The starting design is a nanobody that sits against a largely helical stretch of its target, an HTH merR-type domain-containing protein from Lactobacillaceae. The binding effects described here, like the structures behind them, are predicted rather than measured.

Target sequence: MAYSIGQVAEKTGLSSYTLRYYDKEGLMPFVHRGNGGRREFTENDMDFVDLISCLKETGMSLKEIRDFVKYVNGRQYYFGRTISYV

Starting nanobody, numbered sequentially along the chain: QVKLQESGGGLVQPGGSLRLSCASSVPVSRIFFMGWYRQAPGKQRELVAGILIDGVPYYADSVKGRFTISRDDAKNTVFLQMNSLTTEDTAVYYCNAIIYLSGRFPHYWGQGTQVTVSS

Backbone model:
Amino acid sequence: MAYSIGQVAEKTGLSSYTLRYYDKEGLMPFVHRGNGGRREFTENDMDFVDLISCLKETGMSLKEIRDFVKYVNGRQYYFGRTISYV
Amino acid sequence: QVKLQESGGGLVQPGGSLRLSCASSVPVSRIFFMGWYRQAPGKQRELVAGILIDGVPYYADSVKGRFTISRDDAKNTVFLQMNSLTTEDTAVYYCNAIIYLSGRFPHYWGQGTQVTVSS
Repeated sequence: MAYSIGQVAEKTGLSSYTLRYYDKEGLMPFVHRGNGGRREFTENDMDFVDLISCLKETGMSLKEIRDFVKYVNGRQYYFGRTISYV
Repeated sequence: QVKLQESGGGLVQPGGSLRLSCASSVPVSRIFFMGWYRQAPGKQRELVAGILIDGVPYYADSVKGRFTISRDDAKNTVFLQMNSLTTEDTAVYYCNAIIYLSGRFPHYWGQGTQVTVSS
């Protein structure tokens, strides 16, 4: 299932402005662009969006957040599922 | 509600060592990211070191090779071993935990522990 940026805003409680800001600053390189260049968010992408907001609240710099997200995404974390059973 | 309790701060001479502890009210093995932040007077809070749920550590450049983060699941505690301390390491050190819960990443802070490096 794919979500629009407006649907993500509704589900996360973030403004569309905030989400576009995250995208402009390169914090969401994992988000796929579909037909017409529109952003298509997966369920996992929405988890990343919430994580980015959390990291901003802790006081990480934008550079630290980019590095963190790149690292987590490269490890293919499925958040609560990554710590699941072997 | 995750509760975090820091300990191990104090006064130490330059070149000395301290070991900080952060005890958690929930299993540390279930915490997505535990980080140590520090804030010196008049400065912004900064990430110093952290550990991901899979055990992979992160270090800020200013502390690489001097600080070591570790996690002890049996003691439900994360440790920060701080060696070769300098006056620039003087700050209040805070433990922070990020967990994943129902599609959210809530985070929690400890109260902080003072580290003072002084002659």

The binder's CDR3 loop lies along the target helix running from Asp47 to Thr58. CDR1 reaches target Leu51, Met60, Phe68 and Phe79, while CDR2 rests on target Phe68, Tyr71, Val72 and Tyr77. The framework takes part too, with binder Tyr37 and Arg45 hydrogen bonding to target Thr58.

## Leu52 to phenylalanine

What does L52F do in CDR2? The swap is predicted to be beneficial, and this candidate becomes the current lead. Binder Leu52 packs against target Phe68, Tyr71 and Val72. Phenylalanine keeps only the two aromatic partners, which may suit its flat ring. Nearby, binder Asp54 gains a hydrogen bond to target Tyr71, while binder Tyr100 trades target Phe79 for Ile83.

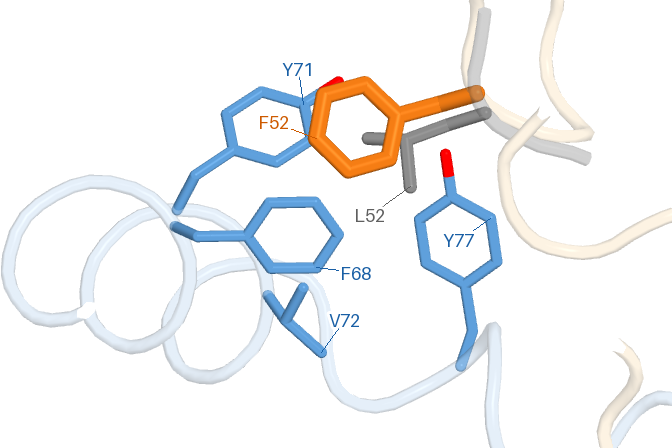
L52F beside target Phe68, Tyr71, Val72 and Tyr77, with the old side chain gray, the new one orange and target residues blue. Only one of the repeated predictions is pictured each time, with dashes for its possible hydrogen bonds; the text goes by what most predictions agree on, which may be fewer bonds.

## Ile53 to valine

How does I53V fare next door? It is predicted to be neutral, so the current lead stands. In that design, binder Ile53 touches target Tyr78 and Ile83. Valine, one carbon smaller, keeps only Tyr78, suggesting that the second contact adds little.

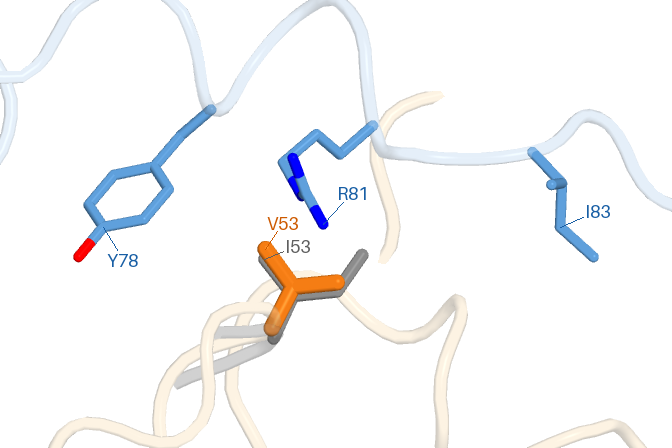
I53V with target Tyr78, Arg81 and Ile83.

## Phe105 to tryptophan

What comes of F105W in CDR3? This swap is predicted to be deleterious and is dropped. Binder Phe105 lies against target Asp47, Asp50, Leu51, Cys54 and Phe79, and its backbone hydrogen bonds to Asp50. Tryptophan keeps most of this and bonds to the Asp47 backbone, but binder Phe32 loses target Leu51. The larger ring may disturb the packing around it.

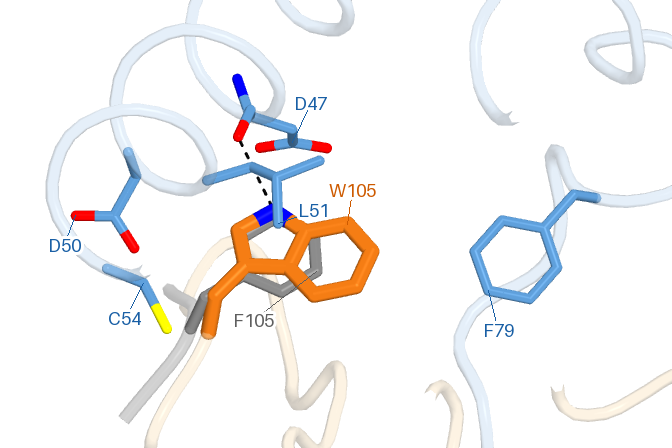
F105W among target Asp47, Asp50, Leu51, Cys54 and Phe79.

## Arg30 to lysine

Does R30K in CDR1 make a difference? The prediction is neutral, leaving the current lead in place. Binder Arg30 rests on target Tyr85, whereas lysine keeps the positive charge but only grazes Val86. The contact near the end of the target chain appears dispensable.

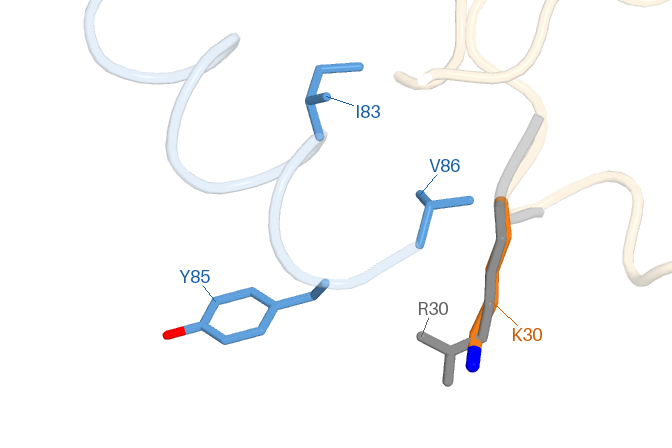
R30K near target Ile83, Tyr85 and Val86.

## Tyr100 to arginine

What happens with Y100R in CDR3? It too is predicted to be neutral and is not kept. Binder Tyr100 hydrogen bonds to target Asp47 and packs against Asp47 and Ile83. Arginine instead forms a salt bridge with Asp47 and a hydrogen bond to the Phe79 backbone. These polar gains may simply offset the lost ring packing.

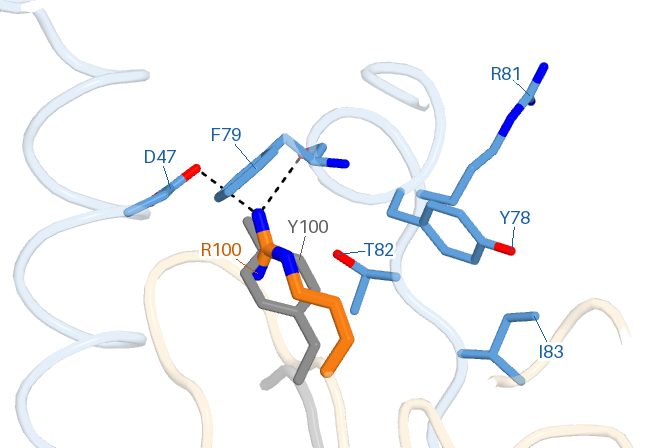
Y100R with target Asp47, Phe79 and Ile83.

## Tyr58 to alanine

How does the binder respond to Y58A in CDR2? The swap is predicted to be strongly deleterious and is discarded. Binder Tyr58 only brushes target Glu64, so its contacts do not explain an effect this large. The alanine candidate cannot be placed reliably on the target, which leaves the cause uncertain, though some bulk here may support the binding surface.

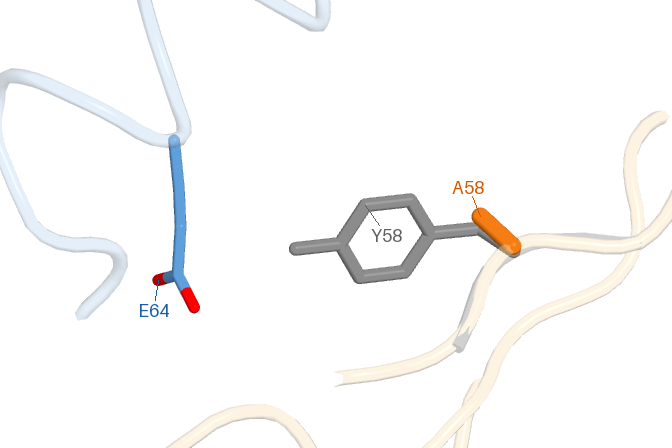
Y58A near target Glu64, with the variant laid onto the earlier design's pose.

## Phe32 to isoleucine

What is the effect of F32I in CDR1? It is predicted to be deleterious, and phenylalanine stays. Binder Phe32 reaches a hydrophobic cluster of target Leu51, Phe68, Val72, Phe79 and Ile83. Isoleucine makes only glancing contact with the last two. Although also nonpolar, it branches close to the backbone and may be the wrong shape to settle here.

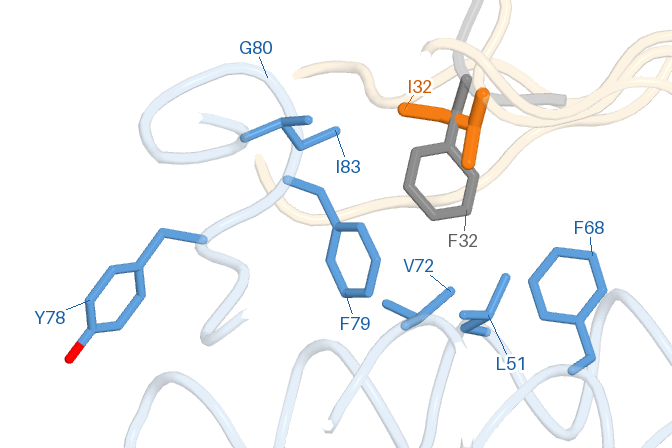
F32I among target Leu51, Phe68, Val72, Phe79 and Ile83.

## Tyr100 to phenylalanine

Does Y100F change the picture? Its predicted effect is neutral, so the current lead keeps tyrosine. Removing the hydroxyl from binder Tyr100 ends the hydrogen bond to target Asp47, but the ring still lies against Asp47 and Ile83 and adds Phe79. That bond seems replaceable.

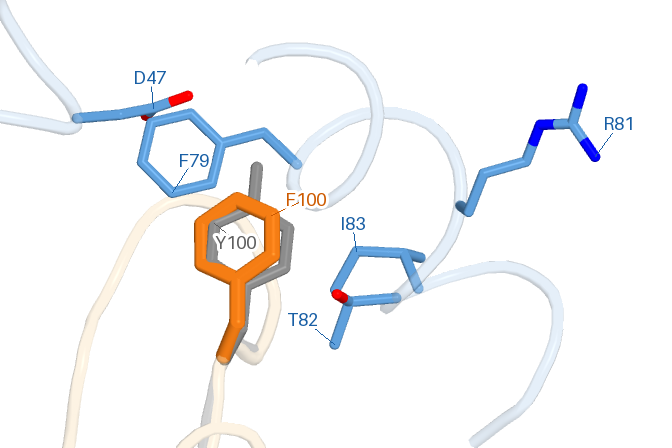
Y100F with target Asp47, Phe79 and Ile83.

## Arg30 to aspartate

What about reversing a charge with R30D? This is predicted to be neutral and is not carried forward. Binder Arg30 leaves target Tyr85 behind, and the short aspartate finds no lasting partner. Charge appears to matter little at this position.

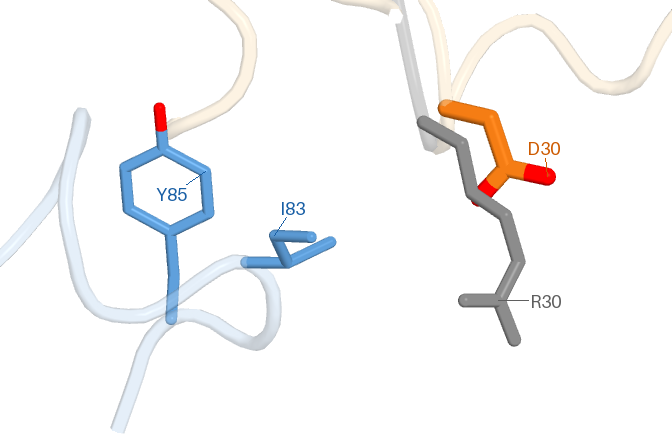
R30D near target Ile83 and Tyr85.

## Phe32 to tyrosine

How does F32Y turn out? The swap is predicted to be strongly deleterious and is rejected. Of binder Phe32's hydrophobic partners, tyrosine keeps only target Phe79, while forming a hydrogen bond to the Tyr78 backbone. Binder Phe105 also loses target Cys54, although binder Arg45 gains a bond to the Glu57 backbone. A hydroxyl is costly to bury among nonpolar groups, and it may redirect the ring.

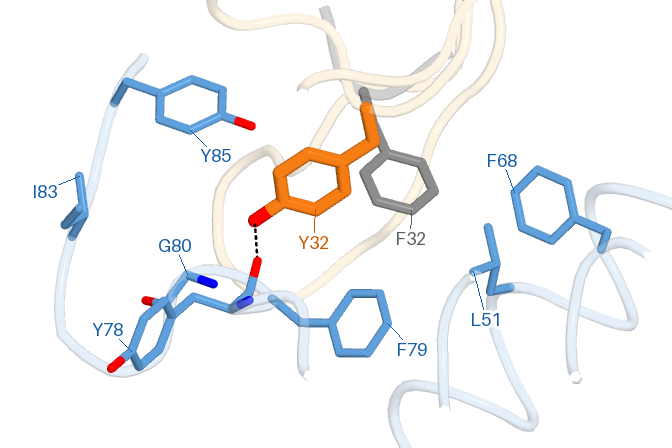
F32Y with target Leu51, Phe68, Tyr78, Phe79 and Ile83.

## Asp54 to valine

What follows from D54V in CDR2? It is predicted to be strongly deleterious, so aspartate remains. Binder Asp54 hydrogen bonds to target Tyr71 and Tyr78 and also lies against Tyr78. Valine's side chain cannot make such bonds, which is a plausible cause. No dependable binding arrangement emerges for this candidate, so the explanation is tentative.

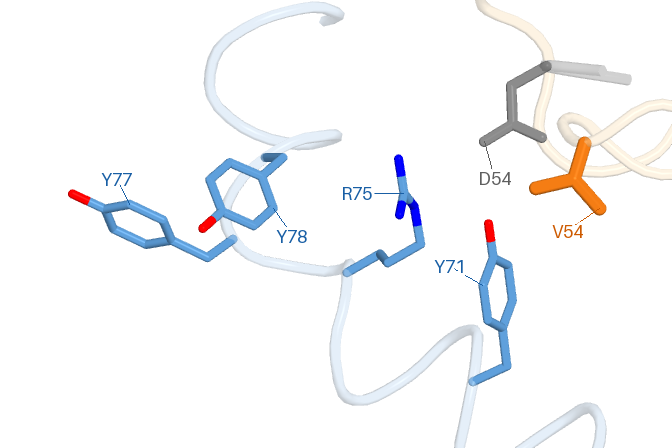
D54V with target Tyr71, Arg75, Tyr77 and Tyr78.

## Arg30 to valine

Does R30V shift the balance? The swap is predicted to be neutral, and the current lead is unchanged. Unlike binder Arg30, valine does not reach target Tyr85 or hold any other steady contact. Binder Tyr100 picks up target Phe79, with no evident net gain.

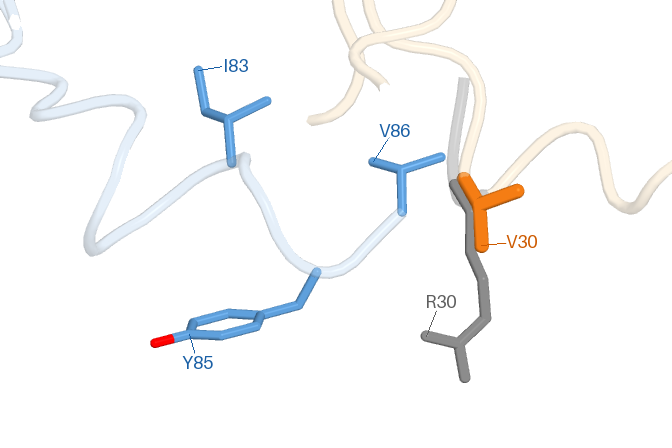
R30V near target Ile83, Tyr85 and Val86.

## Arg30 to leucine

And how does R30L compare? Again the prediction is neutral, and arginine stays. Leucine rests on target Tyr85 just as binder Arg30 does. Keeping or losing this contact gives much the same result, which suggests a position at the edge of the interface.

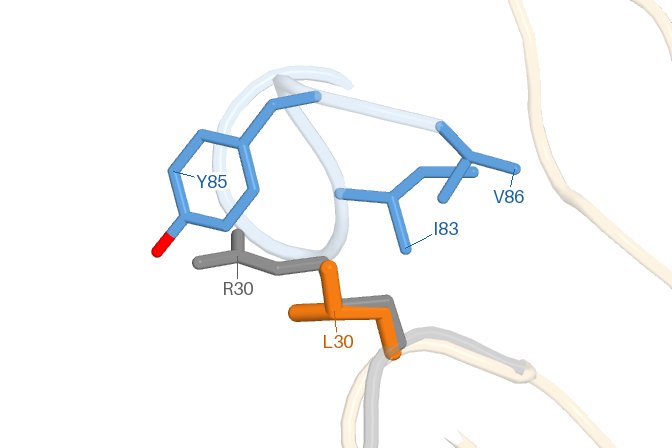
R30L near target Ile83, Tyr85 and Val86.

## Asp54 to isoleucine

What does D54I bring? It is predicted to be strongly deleterious and is set aside. Binder Asp54's hydrogen bonds to target Tyr71 and Tyr78 give way to packing against Tyr77 and Phe79, and the whole nanobody shifts. Binder Phe32 and Phe33 both leave target Phe68, picking up target Cys54 and Thr58 respectively. The aspartate may therefore help hold the binder in register.

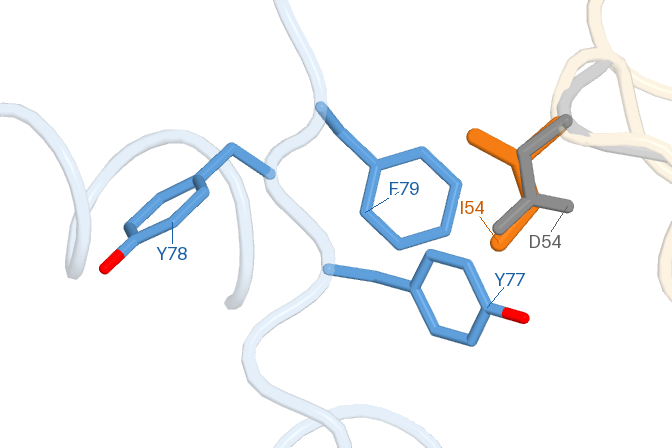
D54I with target Tyr77, Tyr78 and Phe79, with the old binder laid onto the new pose.

## Tyr58 to methionine

Where does Y58M leave the design? The swap is predicted to be beneficial, making L52F+Y58M the current lead. Binder Tyr58 merely skims target Glu64, whereas methionine packs against both Glu64 and Phe68. Binder Arg45 also gains a hydrogen bond to the backbone of target Glu57. Methionine probably offers the reach that alanine lacks, with more freedom to fit the surface than a rigid ring.

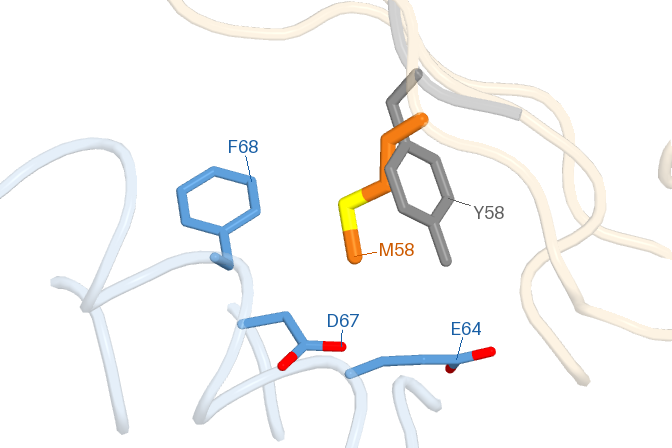
Y58M with target Glu64, Asp67 and Phe68.

## Phe32 to leucine

How does F32L fare in this background? It is predicted to be neutral and is not adopted. Binder Phe32 here contacts target Leu51, Phe68, Val72 and Phe79, while leucine lies against Tyr78 and Phe79. Binder Met58 loses target Phe68, and binder Arg30 gains a bond to the backbone of target Arg81. Leucine may find a workable alternative fit, but the contacts do not fully explain why it is tolerated when isoleucine is not.

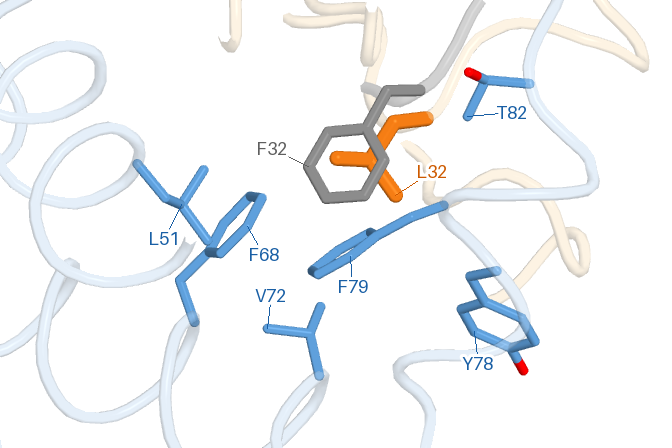
F32L with target Leu51, Phe68, Val72, Tyr78 and Phe79.

## Phe105 to asparagine

What happens on making F105N? The predicted effect is deleterious, so the current lead holds. Binder Phe105 covers target Asp47, Asp50, Leu51 and Cys54, but the small, polar asparagine only just reaches Cys54. Neighbors also let go: binder Phe32 loses target Leu51, binder Ile98 loses Cys54, and binder Tyr100 loses its bond to Asp47. Binder Lys64 moves close to the like-charged target Lys63. The ring seems to anchor CDR3 on this helix.

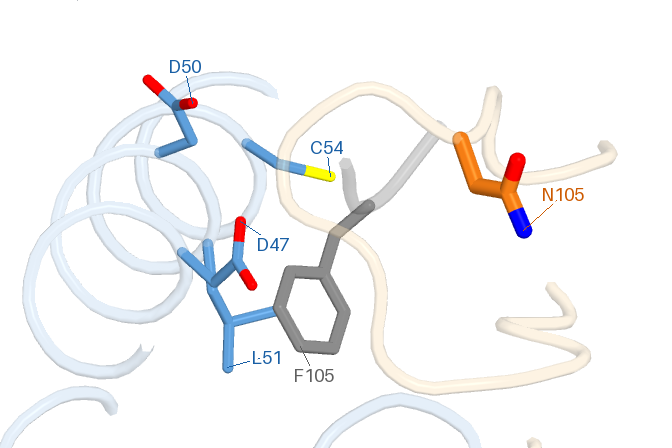
F105N with target Asp47, Asp50, Leu51 and Cys54.

## Asp54 to tyrosine

What is the result of D54Y? It is predicted to be deleterious and is left out. In the current lead, binder Asp54 hydrogen bonds to target Tyr71 and touches Tyr78. Tyrosine packs against Arg75 and Tyr78 but lacks that bond. As with the other swaps here, nonpolar surface appears a poor substitute for the carboxylate.

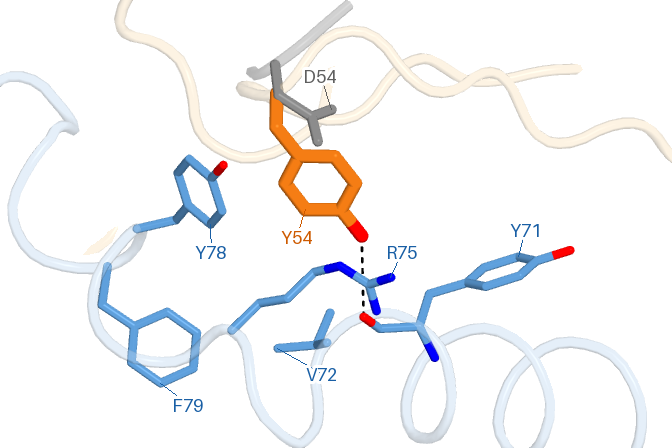
D54Y with target Tyr71, Arg75 and Tyr78.

## The resulting design

The best design carries L52F+Y58M. Against the start, the pair is predicted to be strongly beneficial, and the interface is modelled with confidence.

Final sequence: QVKLQESGGGLVQPGGSLRLSCASSVPVSRIFFMGWYRQAPGKQRELVAGIFIDGVPMYADSVKGRFTISRDDAKNTVFLQMNSLTTEDTAVYYCNAIIYLSGRFPHYWGQGTQVTVSS

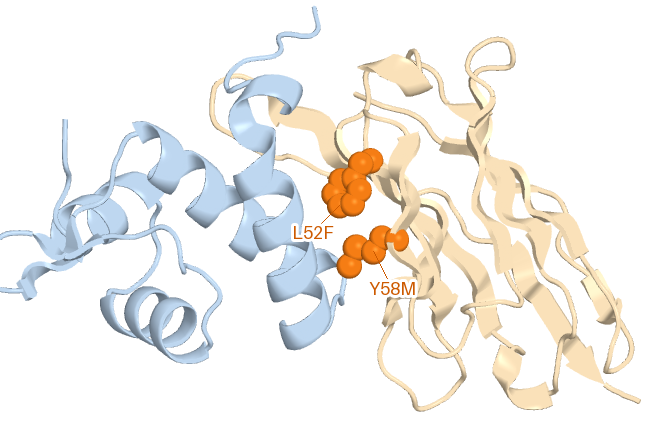
The whole final complex, with the target pale blue, the binder pale orange and the side chains changed by L52F+Y58M as orange spheres.

## What this target wants

The predictions favor nonpolar side chains of the right shape around target Phe68 and Tyr71: phenylalanine at binder position 52 and flexible methionine at 58. They favor phenylalanine at 32, facing target Leu51, Phe68, Val72 and Phe79, with leucine tolerated. Phenylalanine is also preferred at 105, against the helix bearing target Asp50, Leu51 and Cys54. The polar residue to preserve is binder Asp54, hydrogen bonded to target Tyr71. Framework contacts around target Thr58 persist in the final design, but no swap tests them directly.

There is more freedom elsewhere. Binder position 30 accepts either charge or a nonpolar residue, 53 accepts valine, and 100 accepts arginine or phenylalanine, all without predicted gain. The swaps to avoid, according to the predictions, are tyrosine or isoleucine at 32, valine, isoleucine or tyrosine at 54, alanine at 58, and tryptophan or asparagine at 105.